# Designing a minibinder against a PemK/MazF family toxin

How does a small protein cover exposed aromatic and aliphatic side chains while accommodating the charges and backbone groups among them? That is the problem posed by this site on a bacterial PemK/MazF family toxin, part of a type II toxin-antitoxin system. All structures and binding outcomes here come from prediction, and none has been measured.

Target sequence: MRKGTILFHPSFEFTNGEIGRKYLIILNSPVIKNLEPYLFCKTTSQSQNKPQTPGCHAEKNLYCIDAKFDFFLKKTWVQFFEIYEANYEELIKQHFELGIEVKGELRTETISAIINCIKKSDDVSAYHLSLLK

Starting binder: QSLNGYSLKELLKALEEDDDDFEDVIEALEKKAEKSIFISPDEIRQFAEAIGPEGLKRLIRLFIENGEFDDN

The predicted pose of the binder on its target:
């Protein structure tokens, strides 16, 4: 898997303990032999209180994907307020045990714009920034 | 020499009996994964090289338990 991969997680556990279906975006292409983790973030199509202009909204830790040019049928927000980590083995276990599947891939220009937007955020750790190359 | 065509159980047994088969087991797993979308050959090799024979045995057991790469 490489940056821009779209995952579907049928049993994603939210911070509040609720379980639900979620599309996730892989943010990096890790050097697995160095034991670098995959980084990923959630998406949502819930538009209430979201910026409607396509593109970067780094002050809100959101990137708005217009449905015209990528996998998603509806306007979708990449939520990078919280960036998740999983090493290769953990991700393989989630695939088998929780049913995570690859569903598609963002266009190169879209994932590049998302990464550049994340780099503008004040809320992303130096460690995560180092892995977004 | 080549372990291509071995079942996952045969690969696990080969690795349990002799760590010298490590590279041949990796190559056989790469062949099994060549058409996989989620589990790519390059990722298998990189991970195996990082974790060594004991970690590779663990990964193969995970594949066996979940029926991945079964020839049926």

The 72-residue binder meets the toxin mainly through its third and fourth helices and the loops flanking them. Each trial mutates the running best, which is initially this starting design.

## Trial 1: Phe38 to Leu

Problem: What happens when the binder's loop residue Phe38 changes to Leu?

Solution: Predicted binding is about the same, so Phe stays. The ring lies against target Met1, Leu91, Ile92, His95, Ile100 and Val102. The smaller Leu reaches only Met1, His95 and Val102, suggesting that the ring's extra coverage adds little.

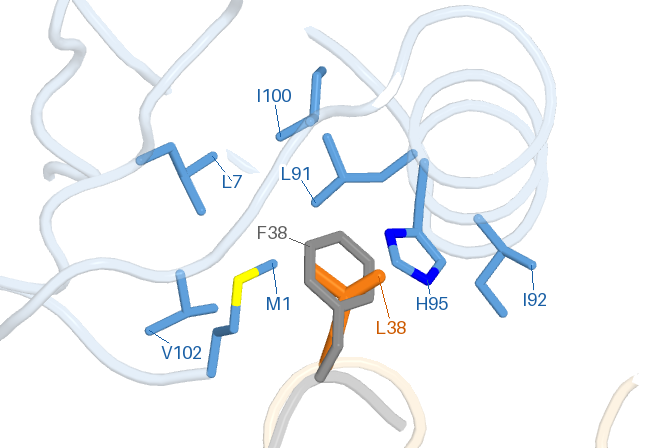
Phe38 to Leu, with the old side chain gray, the new one orange and target residues, including Met1, His95 and Val102, blue. Throughout, dashed lines are the polar contacts of just the one model drawn; the text goes by what most predictions agree on, which may be fewer bonds.

## Trial 2: Ser40 to Gly and Ile44 to Met

Problem: How does the binder fare with Ser40 to Gly in the loop and Ile44 to Met in helix 3?

Solution: It is a far better predicted binder and becomes the running best. Both positions only graze target Tyr88, before and after. Nearby, the backbone of binder Ile39 gains a hydrogen bond to that tyrosine and binder Phe38 reaches target Glu101, though hydrogen bonds to target Tyr38 and Ile32 disappear. Flexible Gly may help the loop settle, but neither mutation can be credited alone.

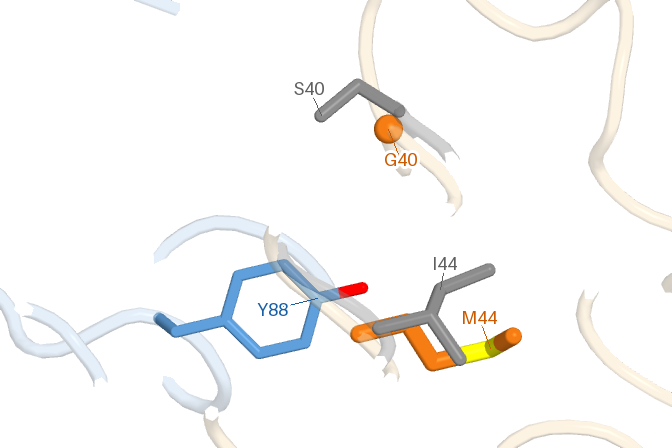
Ser40 to Gly and Ile44 to Met beside target Tyr88.

## Trial 3: Phe38 to Ala and Leu62 to Ala

Problem: What follows from pairing Phe38 to Ala in the loop with Leu62 to Ala in helix 4?

Solution: The result is a far poorer predicted binder and is dropped. Binder Phe38 covers the patch around target His95 and Val102, while binder Leu62 touches target Lys93. The variant cannot be placed reliably. Lost nonpolar surface at either position or both is a plausible cause.

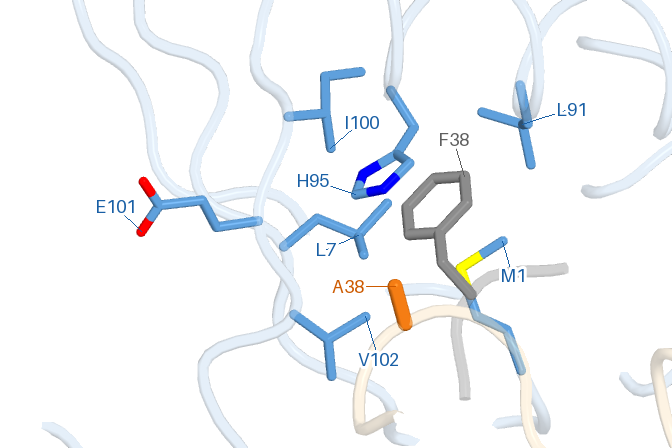
Phe38 to Ala near target Met1, His95 and Val102.

## Trial 4: Ala50 to Gly

Problem: What does Ala50 to Gly do in helix 3?

Solution: It makes a much poorer predicted binder, and Ala stays. The Ala methyl group rests against target Lys33 and Leu35, and without it no dependable complex emerges. Gly both removes that group and tends to loosen helices, so either effect could be responsible.

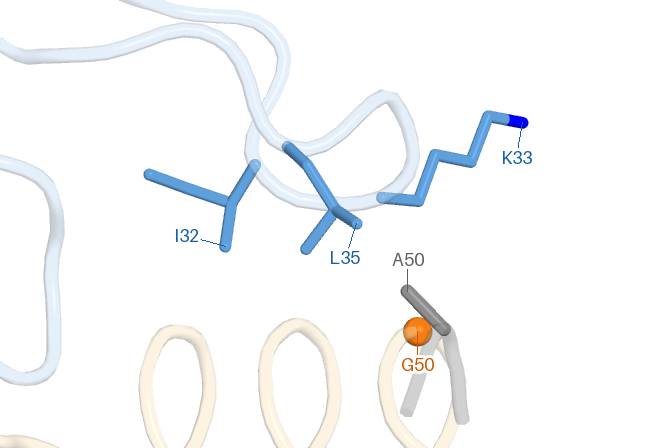
Ala50 to Gly, overlaid on the earlier pose, near target Ile32, Lys33 and Leu35.

## Trial 5: Phe47 to Ile

Problem: How does Phe47 to Ile in helix 3 compare?

Solution: This far poorer predicted binder is set aside. Phe spans target Ile32, Leu35, Tyr88 and Glu89, whereas the Ile variant's placement is uncertain. A shorter, branched side chain probably cannot cover the same surface as a flat ring, although both are hydrophobic.

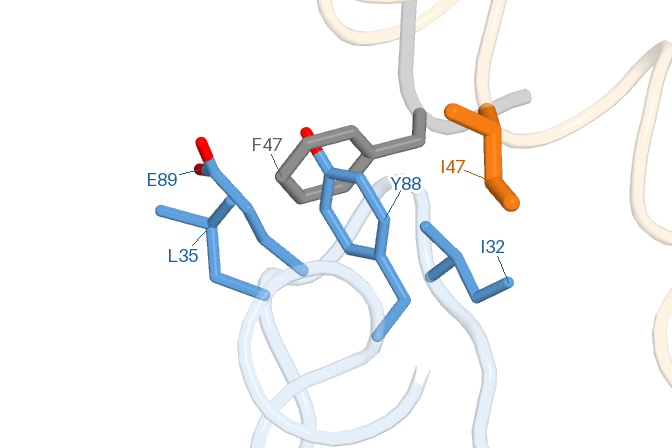
Phe47 to Ile among target Ile32, Leu35, Tyr88 and Glu89.

## Trial 6: Phe38 to Leu

Problem: With Gly40 and Met44 in the binder, what does Phe38 to Leu do?

Solution: It gives a better predicted binder, the new running best. Leu keeps target His95 and Val102 while giving up Met1, Leu91, Ile92, Ile100 and Glu101. These contacts do not explain the gain. The same mutation is neutral in trial 1, so its value appears to depend on the surrounding sequence.

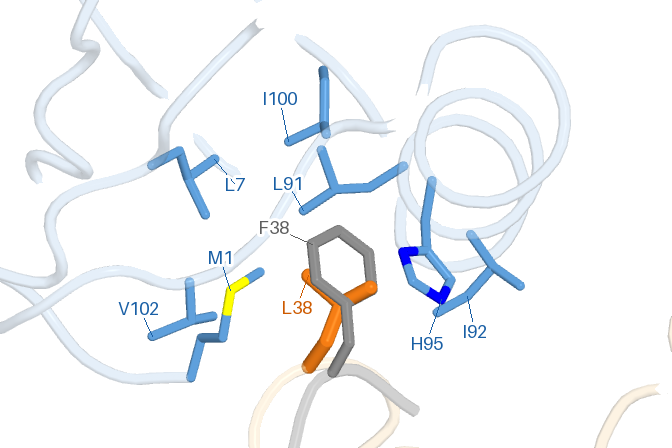
Phe38 to Leu beside target residues including His95, Ile100 and Val102.

## Trial 7: Ile37 to Ser and Glu68 to Met

Problem: What comes of the loop mutations Ile37 to Ser and Glu68 to Met?

Solution: Together they make a far poorer predicted binder, and neither is kept. Binder Ile37 leans on target Val102, but Ser only brushes target Met1. Met68 touches target Phe96 as Glu does, yet binder Leu62 and Phe63 lose that ring, with Phe63 shifting to target Ile92. Either disturbance could account for the loss.

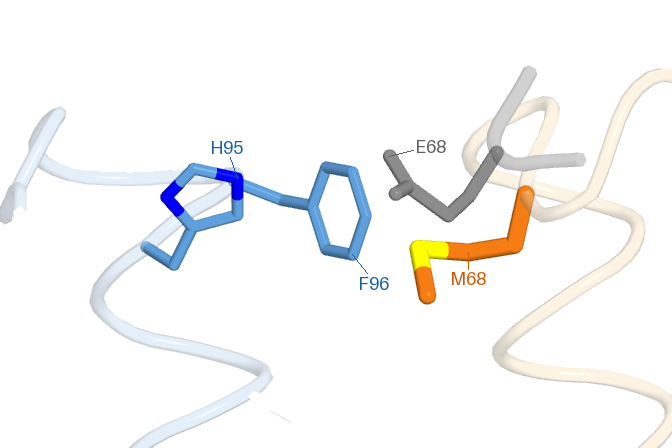
Glu68 to Met beside target His95 and Phe96.

## Trial 8: Arg58 to Gln

Problem: What is the effect of Arg58 to Gln in helix 4?

Solution: Predicted binding is essentially unchanged, and Arg remains. Its salt bridge with target Glu89 vanishes, and neutral Gln finds no lasting partner. Binder Gln46 meanwhile gains a hydrogen bond to the backbone of target Ile32. That may compensate, or the salt bridge may be worth little when water competes for its charges.

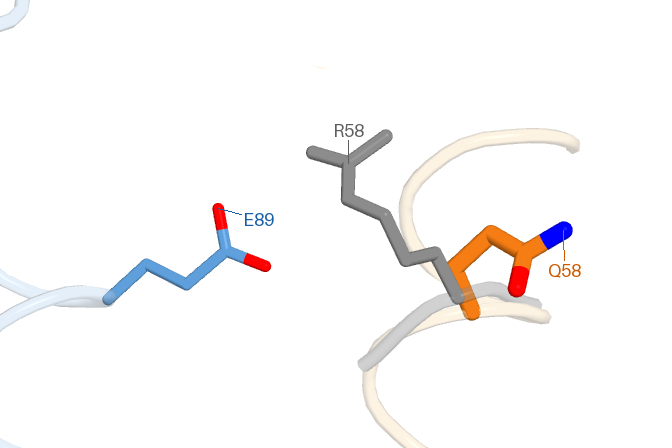
Arg58 to Gln opposite target Glu89.

## Trial 9: Phe47 to Asp

Problem: How does the design respond to Phe47 to Asp in helix 3?

Solution: It becomes a much poorer predicted binder, so Phe is retained. The variant has no trustworthy pose. Asp removes the ring that meets target Ile32, Leu35 and Tyr88, and it would probably bring a negative charge close to target Glu89.

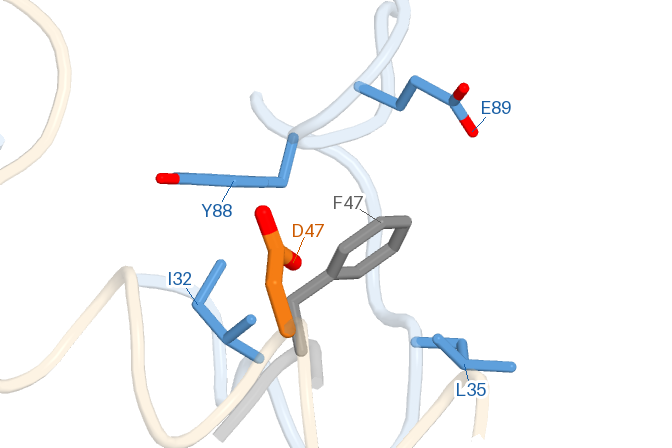
Phe47 to Asp, overlaid on the earlier pose, among target Ile32, Leu35, Tyr88 and Glu89.

## Trial 10: Glu43 to Ile

Problem: Where does Glu43 to Ile in helix 3 leave the design?

Solution: The variant is a far poorer predicted binder and is discarded. Glu hydrogen-bonds to the backbone of target Met1 while lying against target Ile32 and Tyr88. An Ile side chain cannot make that bond, which may be why no clear binding arrangement emerges.

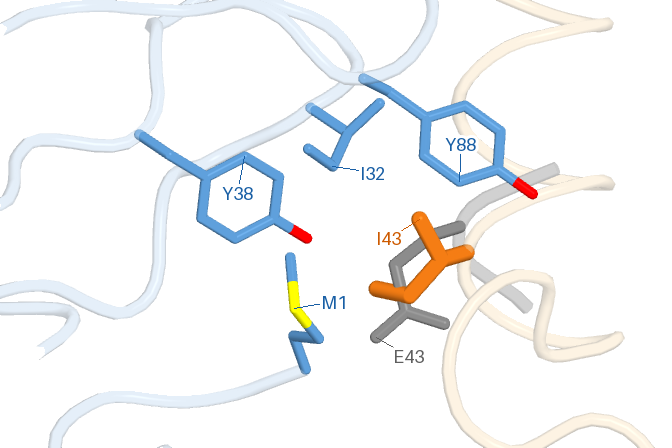
Glu43 to Ile near target Met1, Ile32, Tyr38 and Tyr88.

## Trial 11: Glu43 to Asp

Problem: What about Glu43 to Asp at the same position?

Solution: Asp also yields a far poorer predicted binder, leaving Glu in place. The charge is preserved, but the pose is unresolved. Being a methylene shorter, Asp may fail to reach the backbone of target Met1, and it offers less surface to target Ile32 and Tyr88.

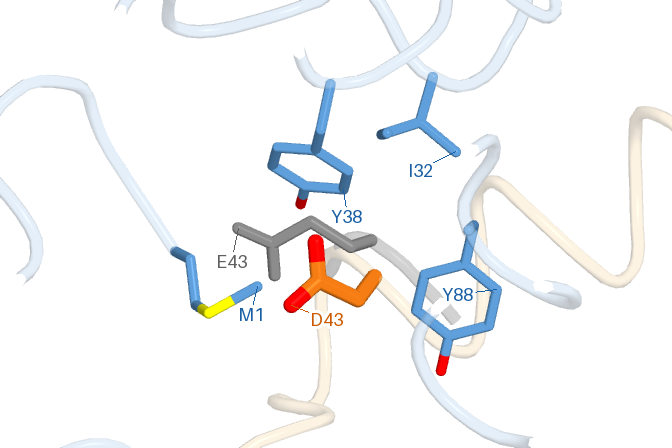
Glu43 to Asp, overlaid on the earlier pose, near target Met1, Ile32 and Tyr88.

## Trial 12: Ile39 to Leu

Problem: What does the loop mutation Ile39 to Leu bring?

Solution: A much poorer predicted binder results, and Ile stays. Leu still touches target Ile92, but the backbone hydrogen bond to target Tyr88 is gone, and binder Leu38 loses target Val102. New contacts from binder Gln46 and Phe63 do not make up for this. Ile branches closer to the backbone, which may help shape the loop.

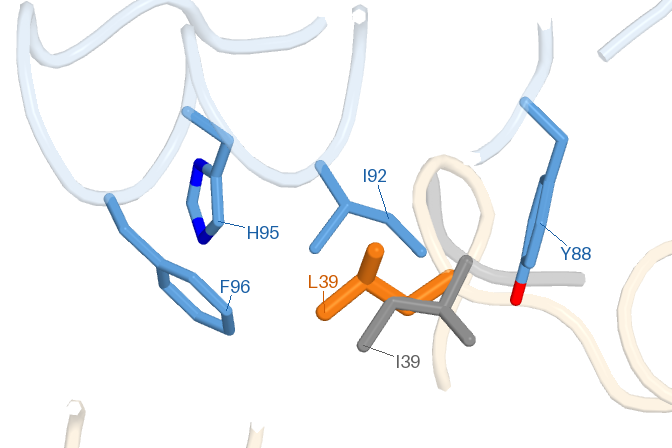
Ile39 to Leu beside target Tyr88, Ile92, His95 and Phe96.

## Trial 13: Met44 to Phe

Problem: How does Met44 to Phe in helix 3 turn out?

Solution: Phe makes a far poorer predicted binder and is not adopted. In the running best, Met rests against target Tyr88, while the variant has no reliable placement. A rigid ring may not fit where a flexible chain can.

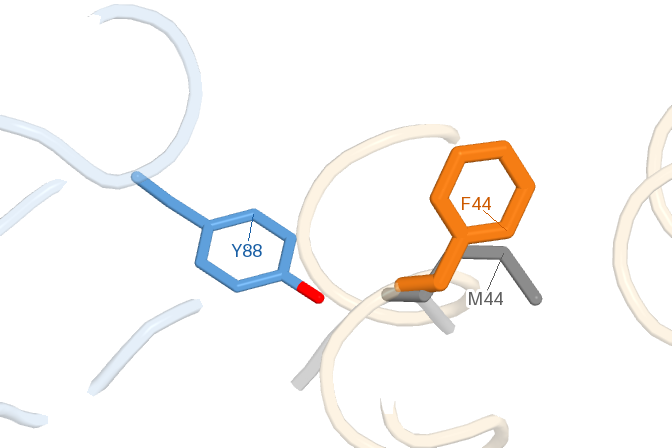
Met44 to Phe beside target Tyr88.

## Trial 14: Ile39 to Glu

Problem: What happens with Ile39 to Glu in the loop?

Solution: The design is a far poorer predicted binder, so the running best stands. Ile contacts target Ile92 and bonds through its backbone to target Tyr88, whereas Glu leaves the pose in doubt. Burying a carboxylate against this nonpolar surface would likely be costly.

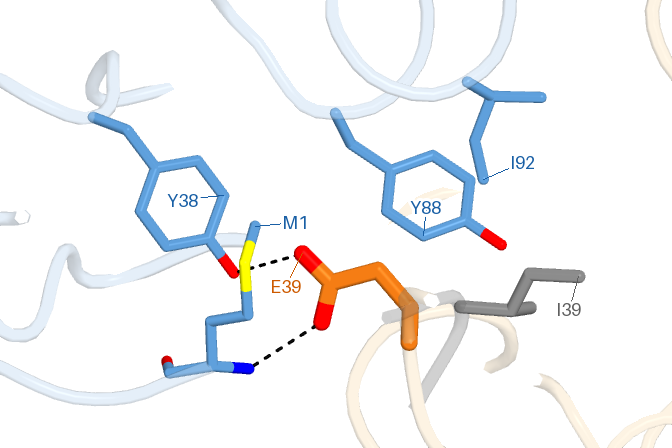
Ile39 to Glu near target Met1, Tyr38, Tyr88 and Ile92.

## Trial 15: Leu38 to Ile

Problem: How does the loop mutation Leu38 to Ile fare?

Solution: It gives a comparable predicted binder, and Leu is kept. Ile preserves the contacts with target His95 and Val102 and adds Met1 and Ile100. As with Phe here, touching more residues brings no predicted advantage.

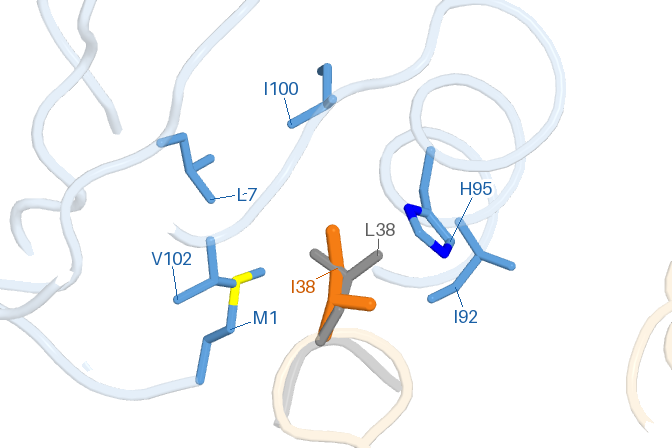
Leu38 to Ile among target Met1, His95, Ile100 and Val102.

## Trial 16: Ile37 to Met

Problem: What does Ile37 to Met do in the same loop?

Solution: The variant is a poorer predicted binder and goes no further. Both side chains touch target Val102, and binder Gln46 even gains a hydrogen bond to the backbone of target Ile32. The contacts leave the loss unexplained, though the stiffer Ile may steady the loop.

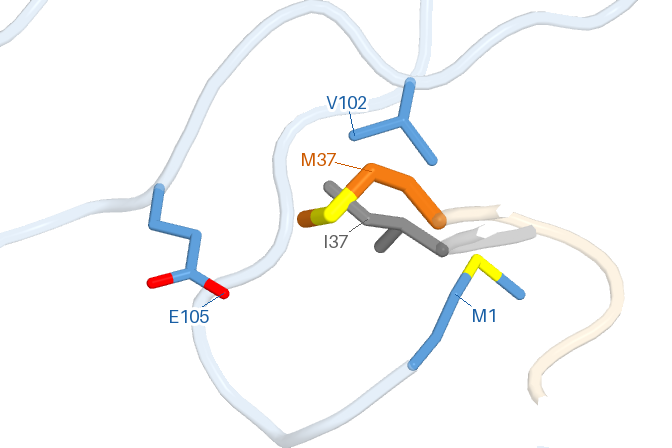
Ile37 to Met near target Met1, Val102 and Glu105.

## Trial 17: Glu43 to Met and Asn66 to Tyr

Problem: What results from Glu43 to Met in helix 3 with Asn66 to Tyr in helix 4?

Solution: The pair produces a far poorer predicted binder and is dropped. Binder Glu43 bonds to the backbone of target Met1, and binder Asn66 touches target Phe96, but the variant cannot be positioned with confidence. Losing the Glu bond would fit trials 10 and 11, while the effect of Tyr alone is unknown.

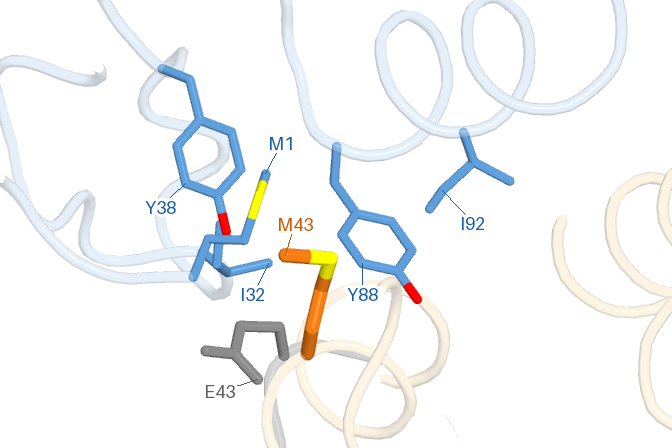
Glu43 to Met, overlaid on the earlier pose, near target Met1, Ile32 and Tyr88.

## Trial 18: Leu38 to Tyr and Phe47 to Met

Problem: How do Leu38 to Tyr in the loop and Phe47 to Met in helix 3 perform together?

Solution: They make a much poorer predicted binder, and neither carries forward. Leu meets target His95 and Val102, and Phe spans target Ile32, Leu35, Tyr88 and Glu89. No convincing complex forms with their replacements. Losing the Phe47 ring is a likely factor, given trials 5 and 9, but the new Tyr may contribute.

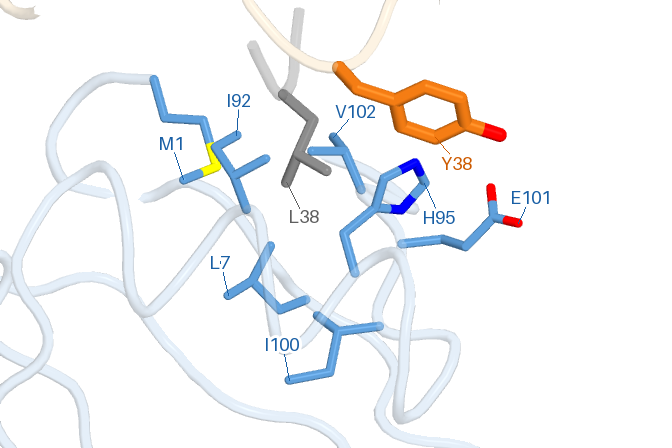
Leu38 to Tyr, overlaid on the earlier pose, near target Met1, His95 and Val102.

## Trial 19: Ile51 to Lys

Problem: What is the outcome of Ile51 to Lys in helix 3?

Solution: This is a better predicted binder and becomes the running best. Both side chains merely skim target Leu35, so the benefit is probably indirect. Binder Ile37 gains a backbone-to-backbone hydrogen bond with target Met1, binder Gln46 bonds to the backbone of target Ile32, and binder Arg58 settles against target Glu89. Meanwhile, binder Phe47 and Ala50 lose target Leu35, and Phe47 also leaves target Ile32, suggesting a small shift in how the binder sits.

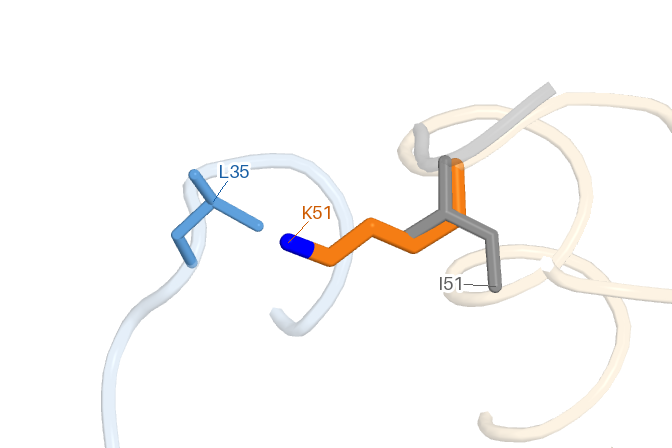
Ile51 to Lys beside target Leu35.

## The resulting design

The overall best combines Phe38 to Leu, Ser40 to Gly, Ile44 to Met and Ile51 to Lys. It is a far better predicted binder than the start, and its interface is modelled with confidence.

Final binder: QSLNGYSLKELLKALEEDDDDFEDVIEALEKKAEKSILIGPDEMRQFAEAKGPEGLKRLIRLFIENGEFDDN

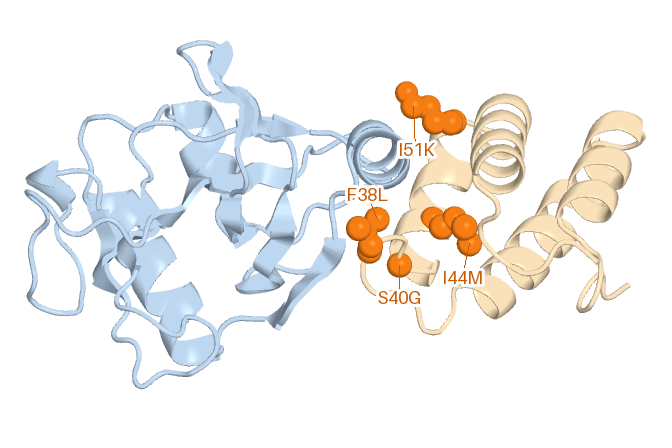
The whole final complex, with the target pale blue, the binder pale orange and side chains that differ from the start as orange spheres.

## What this target wants from a binder

The predictions favor a binder loop with branched, nonpolar side chains: Ile37 against target Val102, Leu or Ile at position 38 against target His95 and Val102, and Ile39 against target Ile92. The loop's backbone adds hydrogen bonds to target Met1 and Tyr88. Binder Gly40 and Met44 are favored as a pair, and so is Lys51 on its own, despite little direct contact.

In helix 3, the predictions favor the length and carboxylate of Glu43 for the target's Met1 backbone, the ring of Phe47 against target Tyr88, and the methyl of Ala50 beside target Lys33. Binder Gln46 reaches the backbone of target Ile32 and Lys33, while binder Leu62, Phe63, Asn66 and Glu68 surround target Phe96, though none of these is tested alone. The salt bridge from binder Arg58 appears dispensable where tested.

The predictions argue against shortening Glu43 or making it nonpolar, removing the ring at binder position 47, and placing Glu at 39, Phe at 44 or Gly at 50. Even Leu at 39 and Met at 37 are disfavored, so shape appears to matter here alongside hydrophobicity.